The target is 2-amino-4-hydroxy-6-hydroxymethyldihydropteridine pyrophosphokinase from a Woeseiaceae bacterium.

Target sequence: MMSNKIHWKISYIGLGSNQDNPIKQIKNALVNMGKIERTRIIKKSSFYETEPLGPDQQPNFINAAVALLTLLDPYELLIKLQHIEKKQKRERGSIRWGPRTIDLDILFYSNVTTNDDRLVLPHPEIQNRDFVLFPLSEIAPELMVSEHLNVVDLLEMEKPQNLSVKKIKNND

Starting minibinder sequence: NEMTLEEFIAKYKRMIRMYLRMIRNGTDYRKVRQWKDIVRNLRDLVEVLGEMLKEQWAAMGISQ

The predicted pose of the binder on its target:
């Protein structure tokens, strides 16, 4: 036998946080994602900082993206990511209805298209969000997001949300 | 869709060859720079996938 028959699915995950030391929250999420069964992280982006729009003083967001190979189906993967989100929320103490400590979004899962109450794939806002596109451009610049536009093409387009996104130098 | 590690590697190598041809023939410096960045990323992916493939072969033993 010259080849094995294990078939992997590639998935891209967006990470975001603006609470409780956002860089630490993203680093913890990356460690926990590396422990997901039958799943391997194959590429990680730098961290990016986004300043919120408007006069209200909100904390800056930190965003990143990863590429995974997985044997899990998209709903199994979703459950694993949701478990990480819940685990990191418990570290906040007794505040139940507060802001999210970490968001983990499935951006793509192979060529799967879904649109149900649990999961929408591909993620519907990728084209509109520079804070997704910038980290994604480090790990999958050639990835086709629409029929004619890859990630880099989309970064050159004006977005409805004109947020300032800057790469952070310290990724260790 | 879903692929073996060998198929992912082959796909990314074909893409590398395509982008290298576009770079060689390109006249727009911004596009050529973008294509060079793409090739670098694809080469990194091929390397990671190659390491995963070696791990798979070791786990399957020599009889494969």

All structures and outcomes here are computed by a structural model, so they are plausible predictions that no measurement has verified.

Does the binder variant L5F+Y12H+M60E gain or lose affinity compared with the starting sequence?

Prediction: It loses a great deal, so the start remains the parent sequence, the best design so far. Binder F5 keeps leucine's contact with target W8 and adds L69, while binder M52 leaves both for target I42. The larger ring may crowd the methionine out. Positions 12 and 60 also lose their faint contacts, so no single change can be blamed.

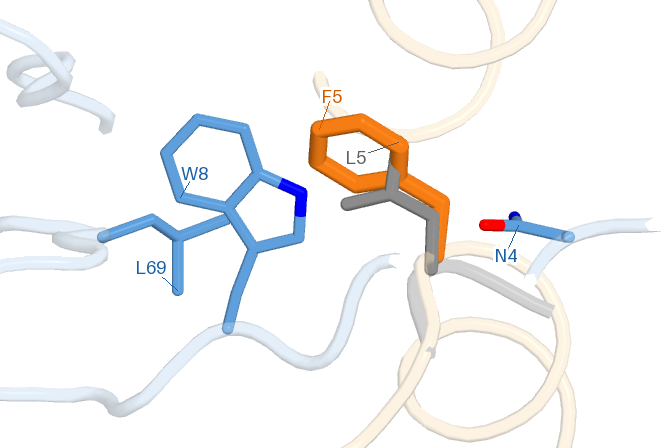
L5F beside target N4, W8 and L69, with the old side chain gray, the new one orange and target residues blue. Here and below, any dashes link polar atoms that lie close in one sampled model; the discussion ignores those that don't recur across predictions.

Does Y12F+Q34Y+N41D strengthen or weaken the complex?

Prediction: It weakens it greatly. Binder N41 hydrogen-bonds to target K43 and the backbone of I139, whereas D41 only grazes K43. Binder Y34 loses glutamine's contacts with target V152 and E156, and F12 makes no lasting contact. Losing two attachment points along the binder's second helix probably explains much of the drop.

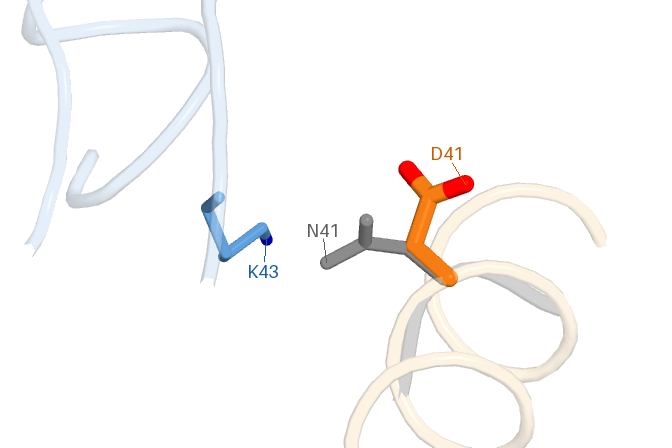
N41D beside target K43, with the old binder laid onto the new pose.

Is M3Y+T4S+K31E worth pursuing for binding?

Prediction: No, it binds worse. Binder Y3 keeps the main-chain hydrogen bond to target W8, which does not directly involve the side chain. Position 4 trades target H7 for K5. Reversing the charge at binder position 31 removes a salt bridge to target D153, a plausible cost, though it is not tested alone.

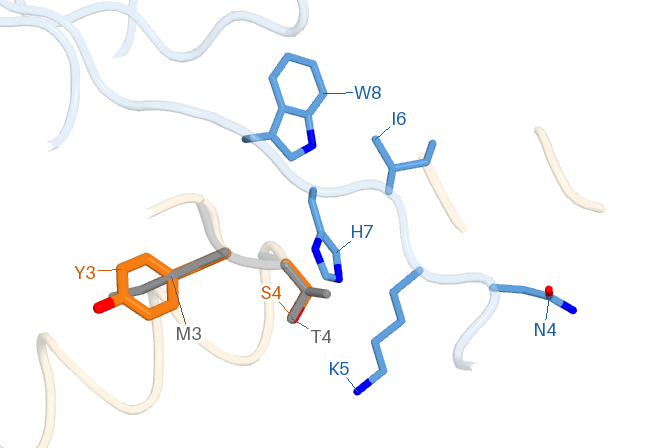
T4S and M3Y beside target N4, K5, I6, H7 and W8.

Is the L45M variant a better binder than the parent sequence?

Prediction: Yes, it is the better binder. In the second helix, L45 rests against target I42 and K43, while M45 touches K43 and I139. Methionine's slender, flexible chain may reach across this patch without crowding it. Elsewhere, binder E2 gains a backbone hydrogen bond with target S110, binder K11 pairs with target E142, and binder V48 meets target R40. L45M is carried forward into the parent sequence.

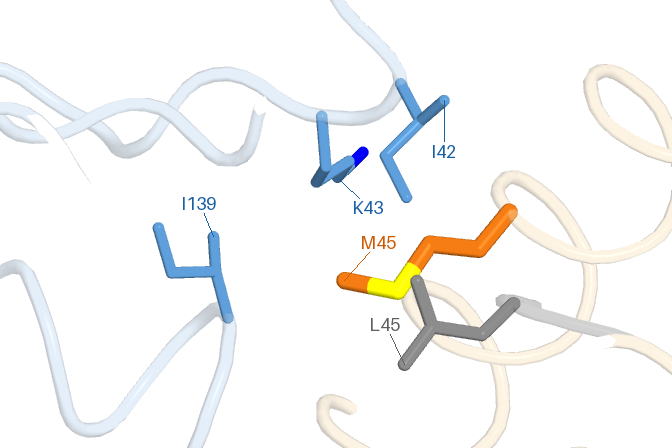
L45M among target I42, K43 and I139.

Would the binder variant Y12F outcompete the parent sequence for the target?

Prediction: Plausibly not; they look evenly matched. This first-helix tyrosine only brushes the target, and phenylalanine settles against target I42. Target E142 loses its salt bridge with binder K11 but gains a hydrogen bond with binder Y19. The hydroxyl at position 12 appears dispensable.

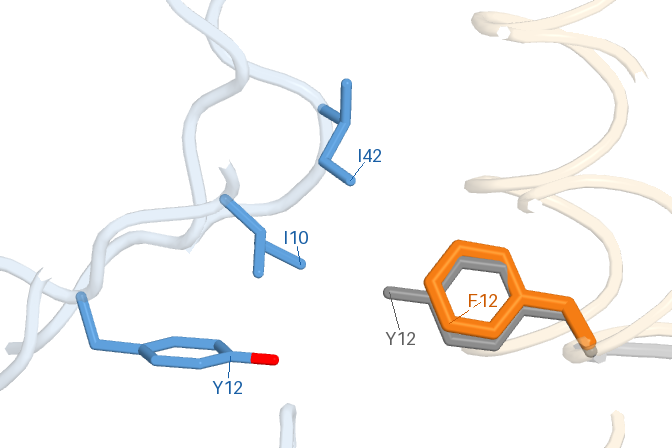
Binder Y12F near the target's I10, Y12 and I42.

Does E6Y+Y12L+E51D gain or lose affinity for the target?

Prediction: It loses affinity sharply. Binder E51 forms a salt bridge with target R40 that D51 lacks, probably because aspartate is one carbon shorter. Binder L12 loses tyrosine's light contacts, and position 6 has no stable partner before or after. The lost bridge is a possible cause, but its share is unknown.

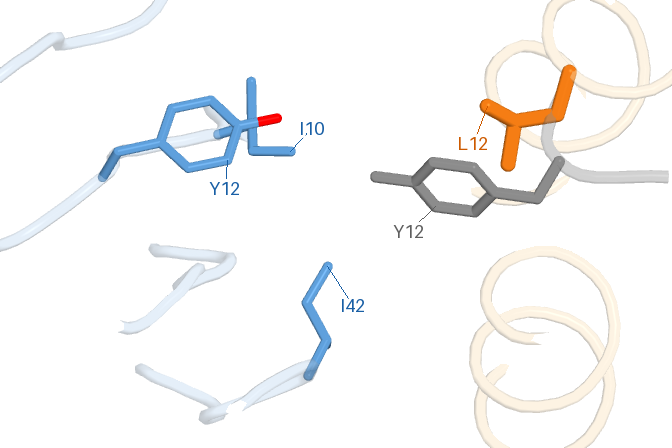
Binder Y12L near the target's I10, Y12 and I42.

Does M45L+E47K+Q56E make the complex stronger or weaker?

Prediction: It makes it weaker. Restoring leucine at binder position 45 trades target I139 for I42, and target R40 loses its contacts with binder V48 and E51. Position 47 stays off the interface, while E56 keeps glutamine's contacts with target I6 and W8. Undoing L45M is the simplest explanation, although the charge changes could contribute.

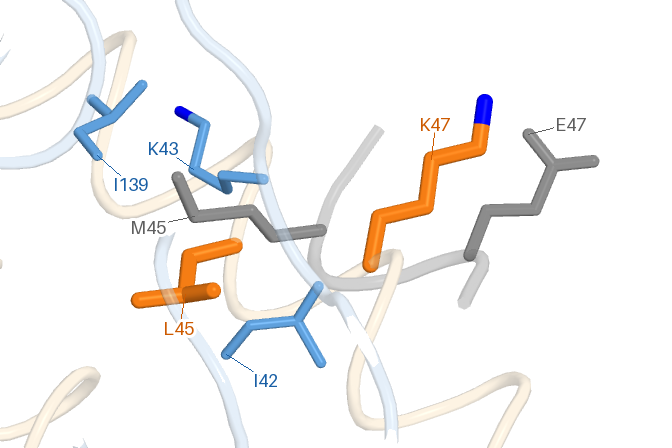
M45L and E47K with target I42, K43 and I139.

For binding, is E2I+F8Y+Q56E worth taking further?

Prediction: No, it binds less well. Binder I2 still lies against target H7 and K9, but loses the salt bridge to K9 and the backbone bond with S110. Binder Y8 keeps the ring's packing and adds hydrogen bonds to the backbone of target W8 and I10, while E56 preserves its contacts. Extra hydrogen bonds at one site evidently need not improve the whole.

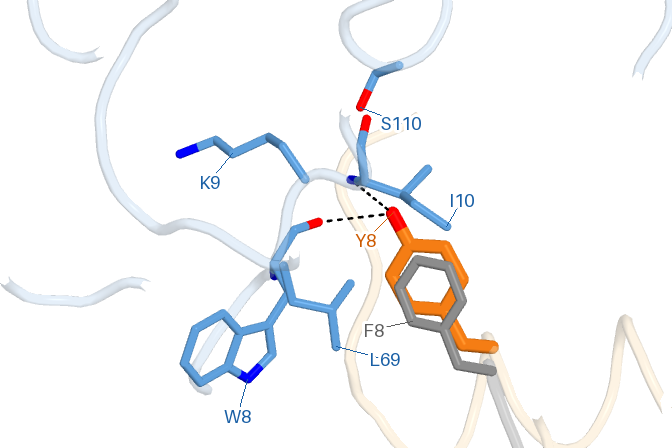
F8Y among target W8, K9, I10, L69 and S110.

Does the N41D variant bind better than the parent sequence?

Prediction: No, it is a far poorer binder. In the parent sequence, N41 hydrogen-bonds to target K43 and the backbone of E138. Aspartate still touches K43 but makes neither bond, and binder K11, M15 and I38 lose contacts with target E142 or P141. Aspartate has nearly the same shape as asparagine, so the likely problem is chemical: it cannot donate a hydrogen bond, and it brings negative charge near target E138 and E142.

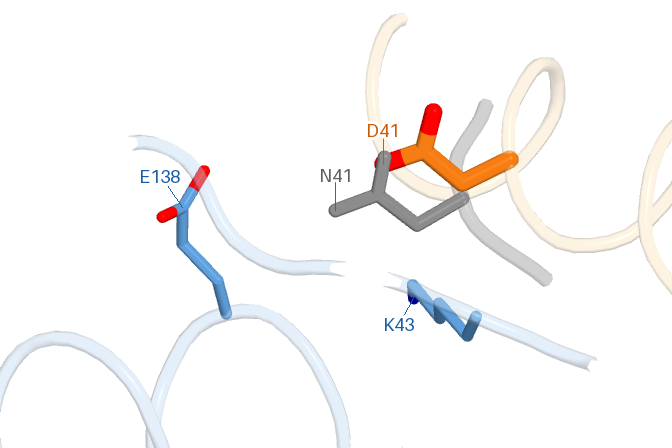
N41D beside target K43 and E138.

Would M3E+E6K+N41E win the target from the parent sequence?

Prediction: No, it would plausibly lose by a wide margin. The model cannot place this variant reliably, so there are no new contacts to interpret. In the parent sequence, M3 bonds to the backbone of target W8, and N41 to target K43 and the E138 backbone. Another acid at position 41 is a reasonable suspect, given N41D.

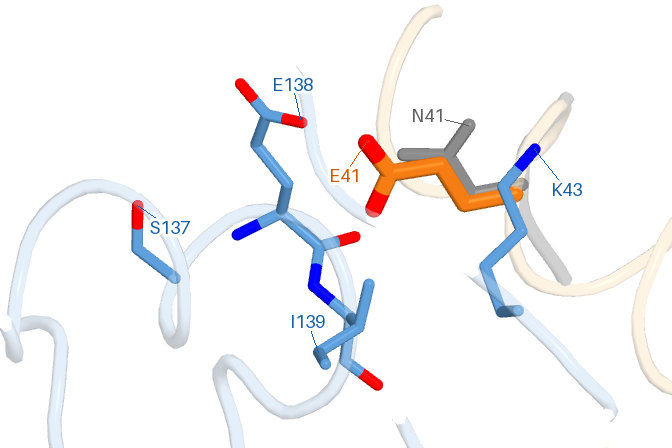
N41E near target K43, S137, E138 and I139, with the variant laid onto the earlier design's pose.

Does affinity rise or fall with E6F+N41D+D44P?

Prediction: It falls steeply. Binder D41 again lacks asparagine's hydrogen bonds, and P44 removes a salt bridge to target K43. Proline also tends to disrupt helices, while F6 finds no lasting partner. Since N41D is very costly alone, any added harm from the other changes is hard to judge.

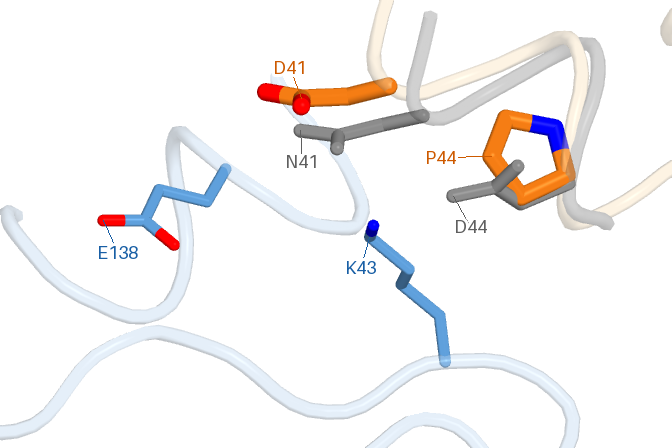
N41D and D44P beside target K43 and E138.

Does F8A strengthen or weaken the complex with the target?

Prediction: It weakens it. Binder F8, in the first helix, nestles against the hydrophobic target residues W8, I10 and L69. Alanine's methyl group holds none of these contacts, and the binder shifts. New contacts elsewhere, including a salt bridge from binder K31 to target D153, apparently cannot replace the buried ring.

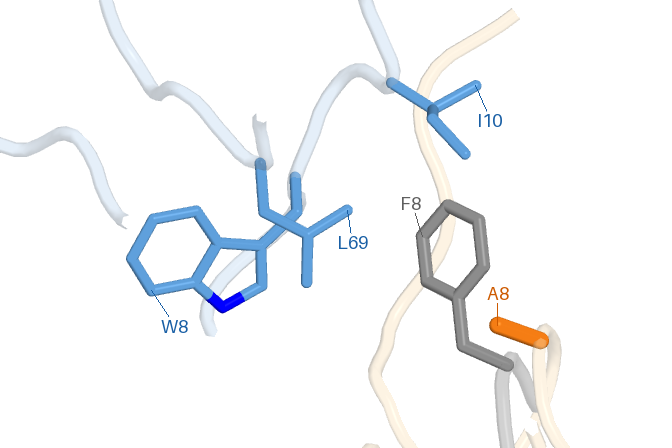
F8A facing target W8, I10 and L69.

Is E2V+N41E+M60E worth pursuing as a binder?

Prediction: No, it binds much worse. Binder V2 loses the salt bridge to target K9 and the backbone bond with S110. Binder E41 gains a salt bridge to target K43 but gives up the bond to the E138 backbone, and position 60 remains marginal. Pairing with one lysine may not compensate for placing an acid among acidic neighbours.

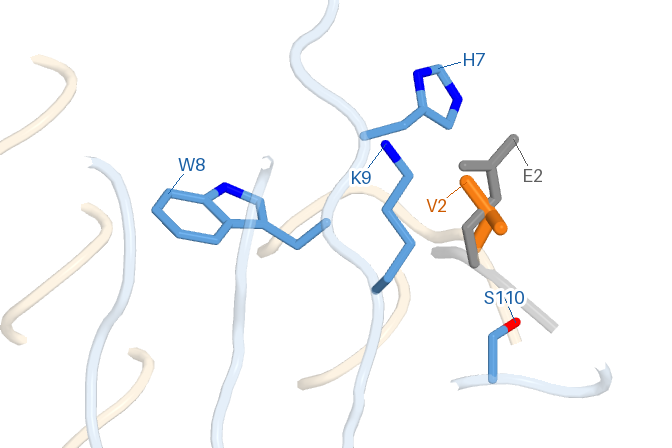
E2V beside target H7, W8, K9 and S110.

Is the E2Y version a better binder than the parent sequence?

Prediction: No, it is a poorer one. In the binder's opening loop, tyrosine still rests on target H7 and K9, but the salt bridge to K9 and the backbone bond with S110 disappear. Because this change stands alone, it suggests that glutamate's polar interactions matter beyond packing, consistent with the variants carrying I2 and V2.

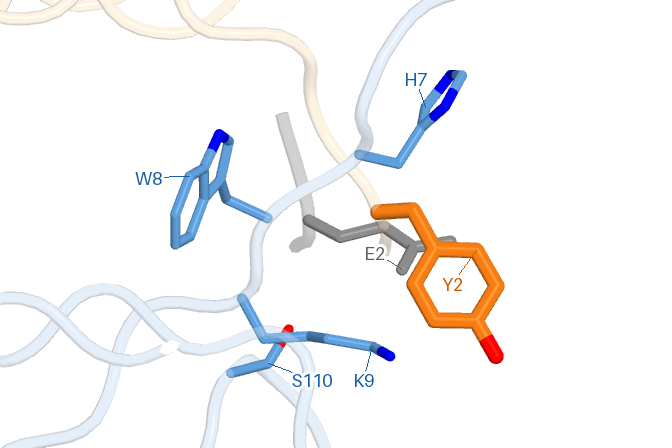
E2Y beside target H7, W8, K9 and S110.

Would T4L+M45W+L53S outcompete the parent sequence?

Prediction: No, it would plausibly fall far behind. Binder W45 touches target I42, K43 and I139 and bonds to the I139 backbone, yet the binder moves and loses contacts with target S110 and E142. Binder L4 also lets go of target H7, while position 53 stays off the interface. The bulky tryptophan may force the shift, though the other changes could share the blame.

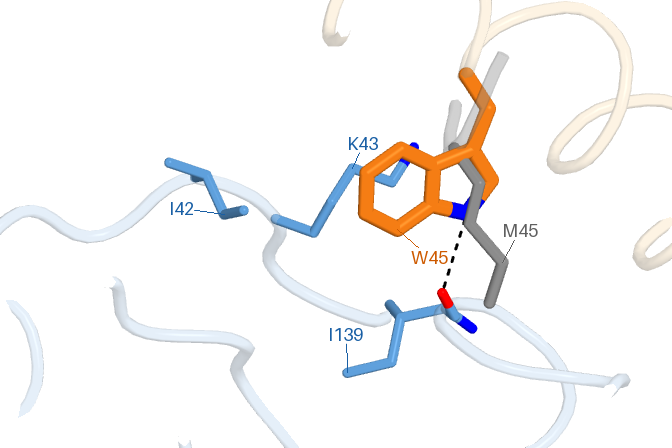
M45W among target I42, K43 and I139, with the old binder laid onto the new pose.

Does L5V+D44H+Q56E gain or lose affinity?

Prediction: Neither; affinity is about unchanged. The smaller binder V5 only skims target W8, and binder H44 touches target K43 without the salt bridge. Binder E56 keeps its hydrogen bond to target W8 but leaves I6. New salt bridges, from binder E6 to target K5 and binder K31 to target D153, may offset the losses. The parent sequence stays as it is.

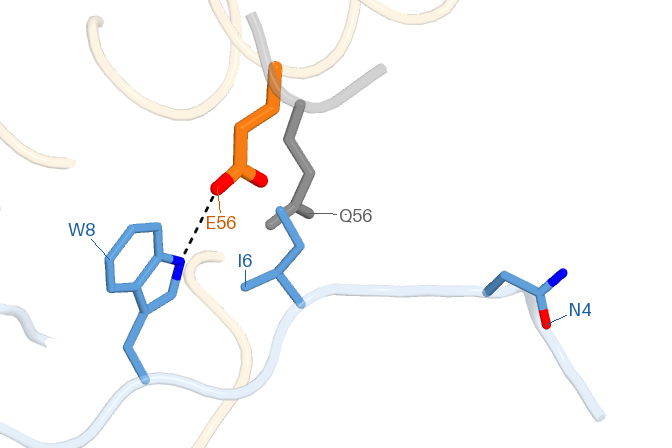
Q56E near target N4, I6 and W8.

Does N1T+N41H+Q56E strengthen or weaken the complex?

Prediction: It strengthens it. Binder H41 keeps a hydrogen bond to target K43, adds one to E142, bonds to the backbone of I139 instead of E138, and lies against I139 and P141. Histidine may suit this site because it combines hydrogen bonding with a flat packing surface. Binder T1 keeps the backbone bond with target S110 and adds bonds to N111, while E56 retains glutamine's contacts. No change is isolated, and all three are carried forward into the parent sequence.

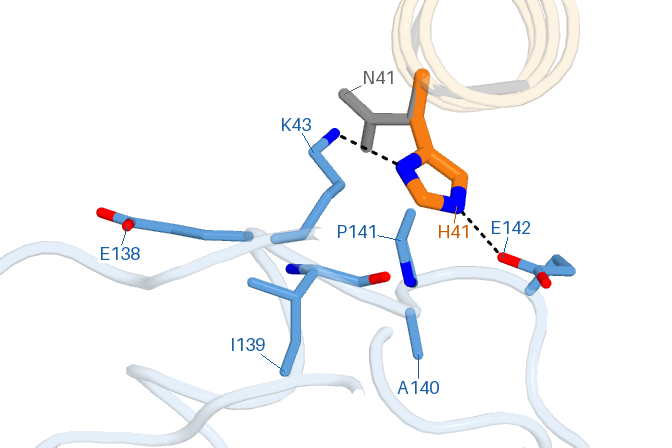
N41H among target K43, E138, I139, A140, P141 and E142, with the old binder laid onto the new pose.

Is L5M+E6I+Y12A worth following up for binding?

Prediction: No, it binds far worse. Binder I6 loses glutamate's salt bridge to target K5, and A12 loses tyrosine's glancing contacts, although M5 adds target L69. Binder H41 also loses its hydrogen bonds to target K43 and E142. Removing the ring at position 12 might alter how the helices sit, but the contacts do not establish this.

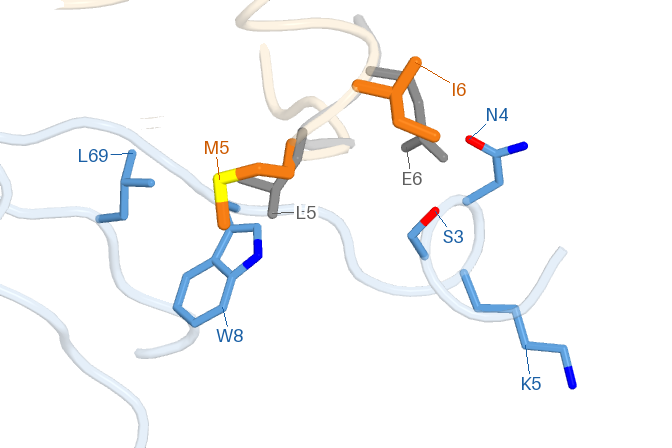
L5M and E6I near target S3, N4, K5, W8 and L69.

Does Q34M make a better binder than the parent sequence?

Prediction: No, they are on par. Binder Q34 touches target V152 and hydrogen-bonds to E156, whereas methionine simply rests against both. The salt bridge from binder K31 to target D153 also goes. Packing seems able to stand in for polar contacts here, and the change is not kept.

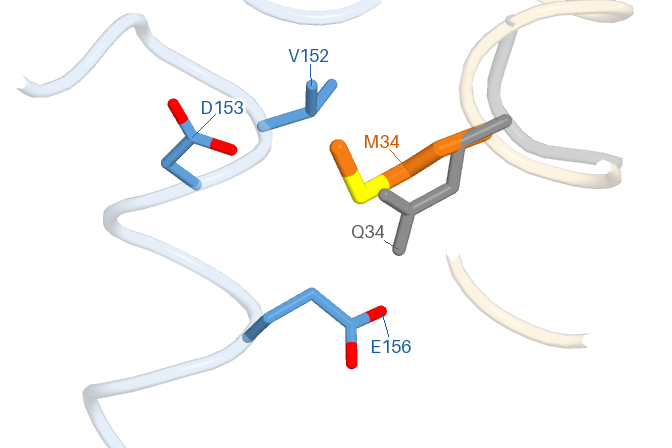
Q34M beside target V152, D153 and E156.

The best design overall carries N1T+N41H+L45M+Q56E. It is predicted to bind far better than the start, with a confidently modelled interface.

Final sequence: TEMTLEEFIAKYKRMIRMYLRMIRNGTDYRKVRQWKDIVRHLRDMVEVLGEMLKEEWAAMGISQ

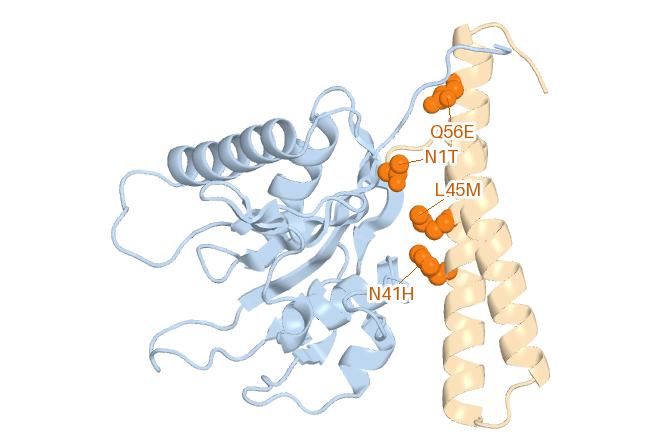
The final complex, with the target pale blue, the binder pale orange and side chains that differ from the start as orange spheres.

The predictions favor a binder that holds the target's early strand with its opening loop and first helix. That means glutamate at binder position 2 for target K9, a main-chain bond from position 3 to target W8, and a large hydrophobic ring at position 8 for target W8, I10 and L69. Binder T1 and E6 add polar contacts, though neither is tested alone.

On the second helix, they favor a side chain at position 41 that can donate a hydrogen bond, histidine in the best design, and flexible methionine at position 45 beside target K43. Binder position 12 accepts tyrosine or phenylalanine, and position 34 glutamine or methionine.

Above all, the predictions argue against an acid at binder position 41. They also disfavor removing the charge at position 2 or the ring at position 8. Tryptophan at 45, proline at 44 and smaller residues at 12 deserve caution, although the evidence against them comes only from combined changes.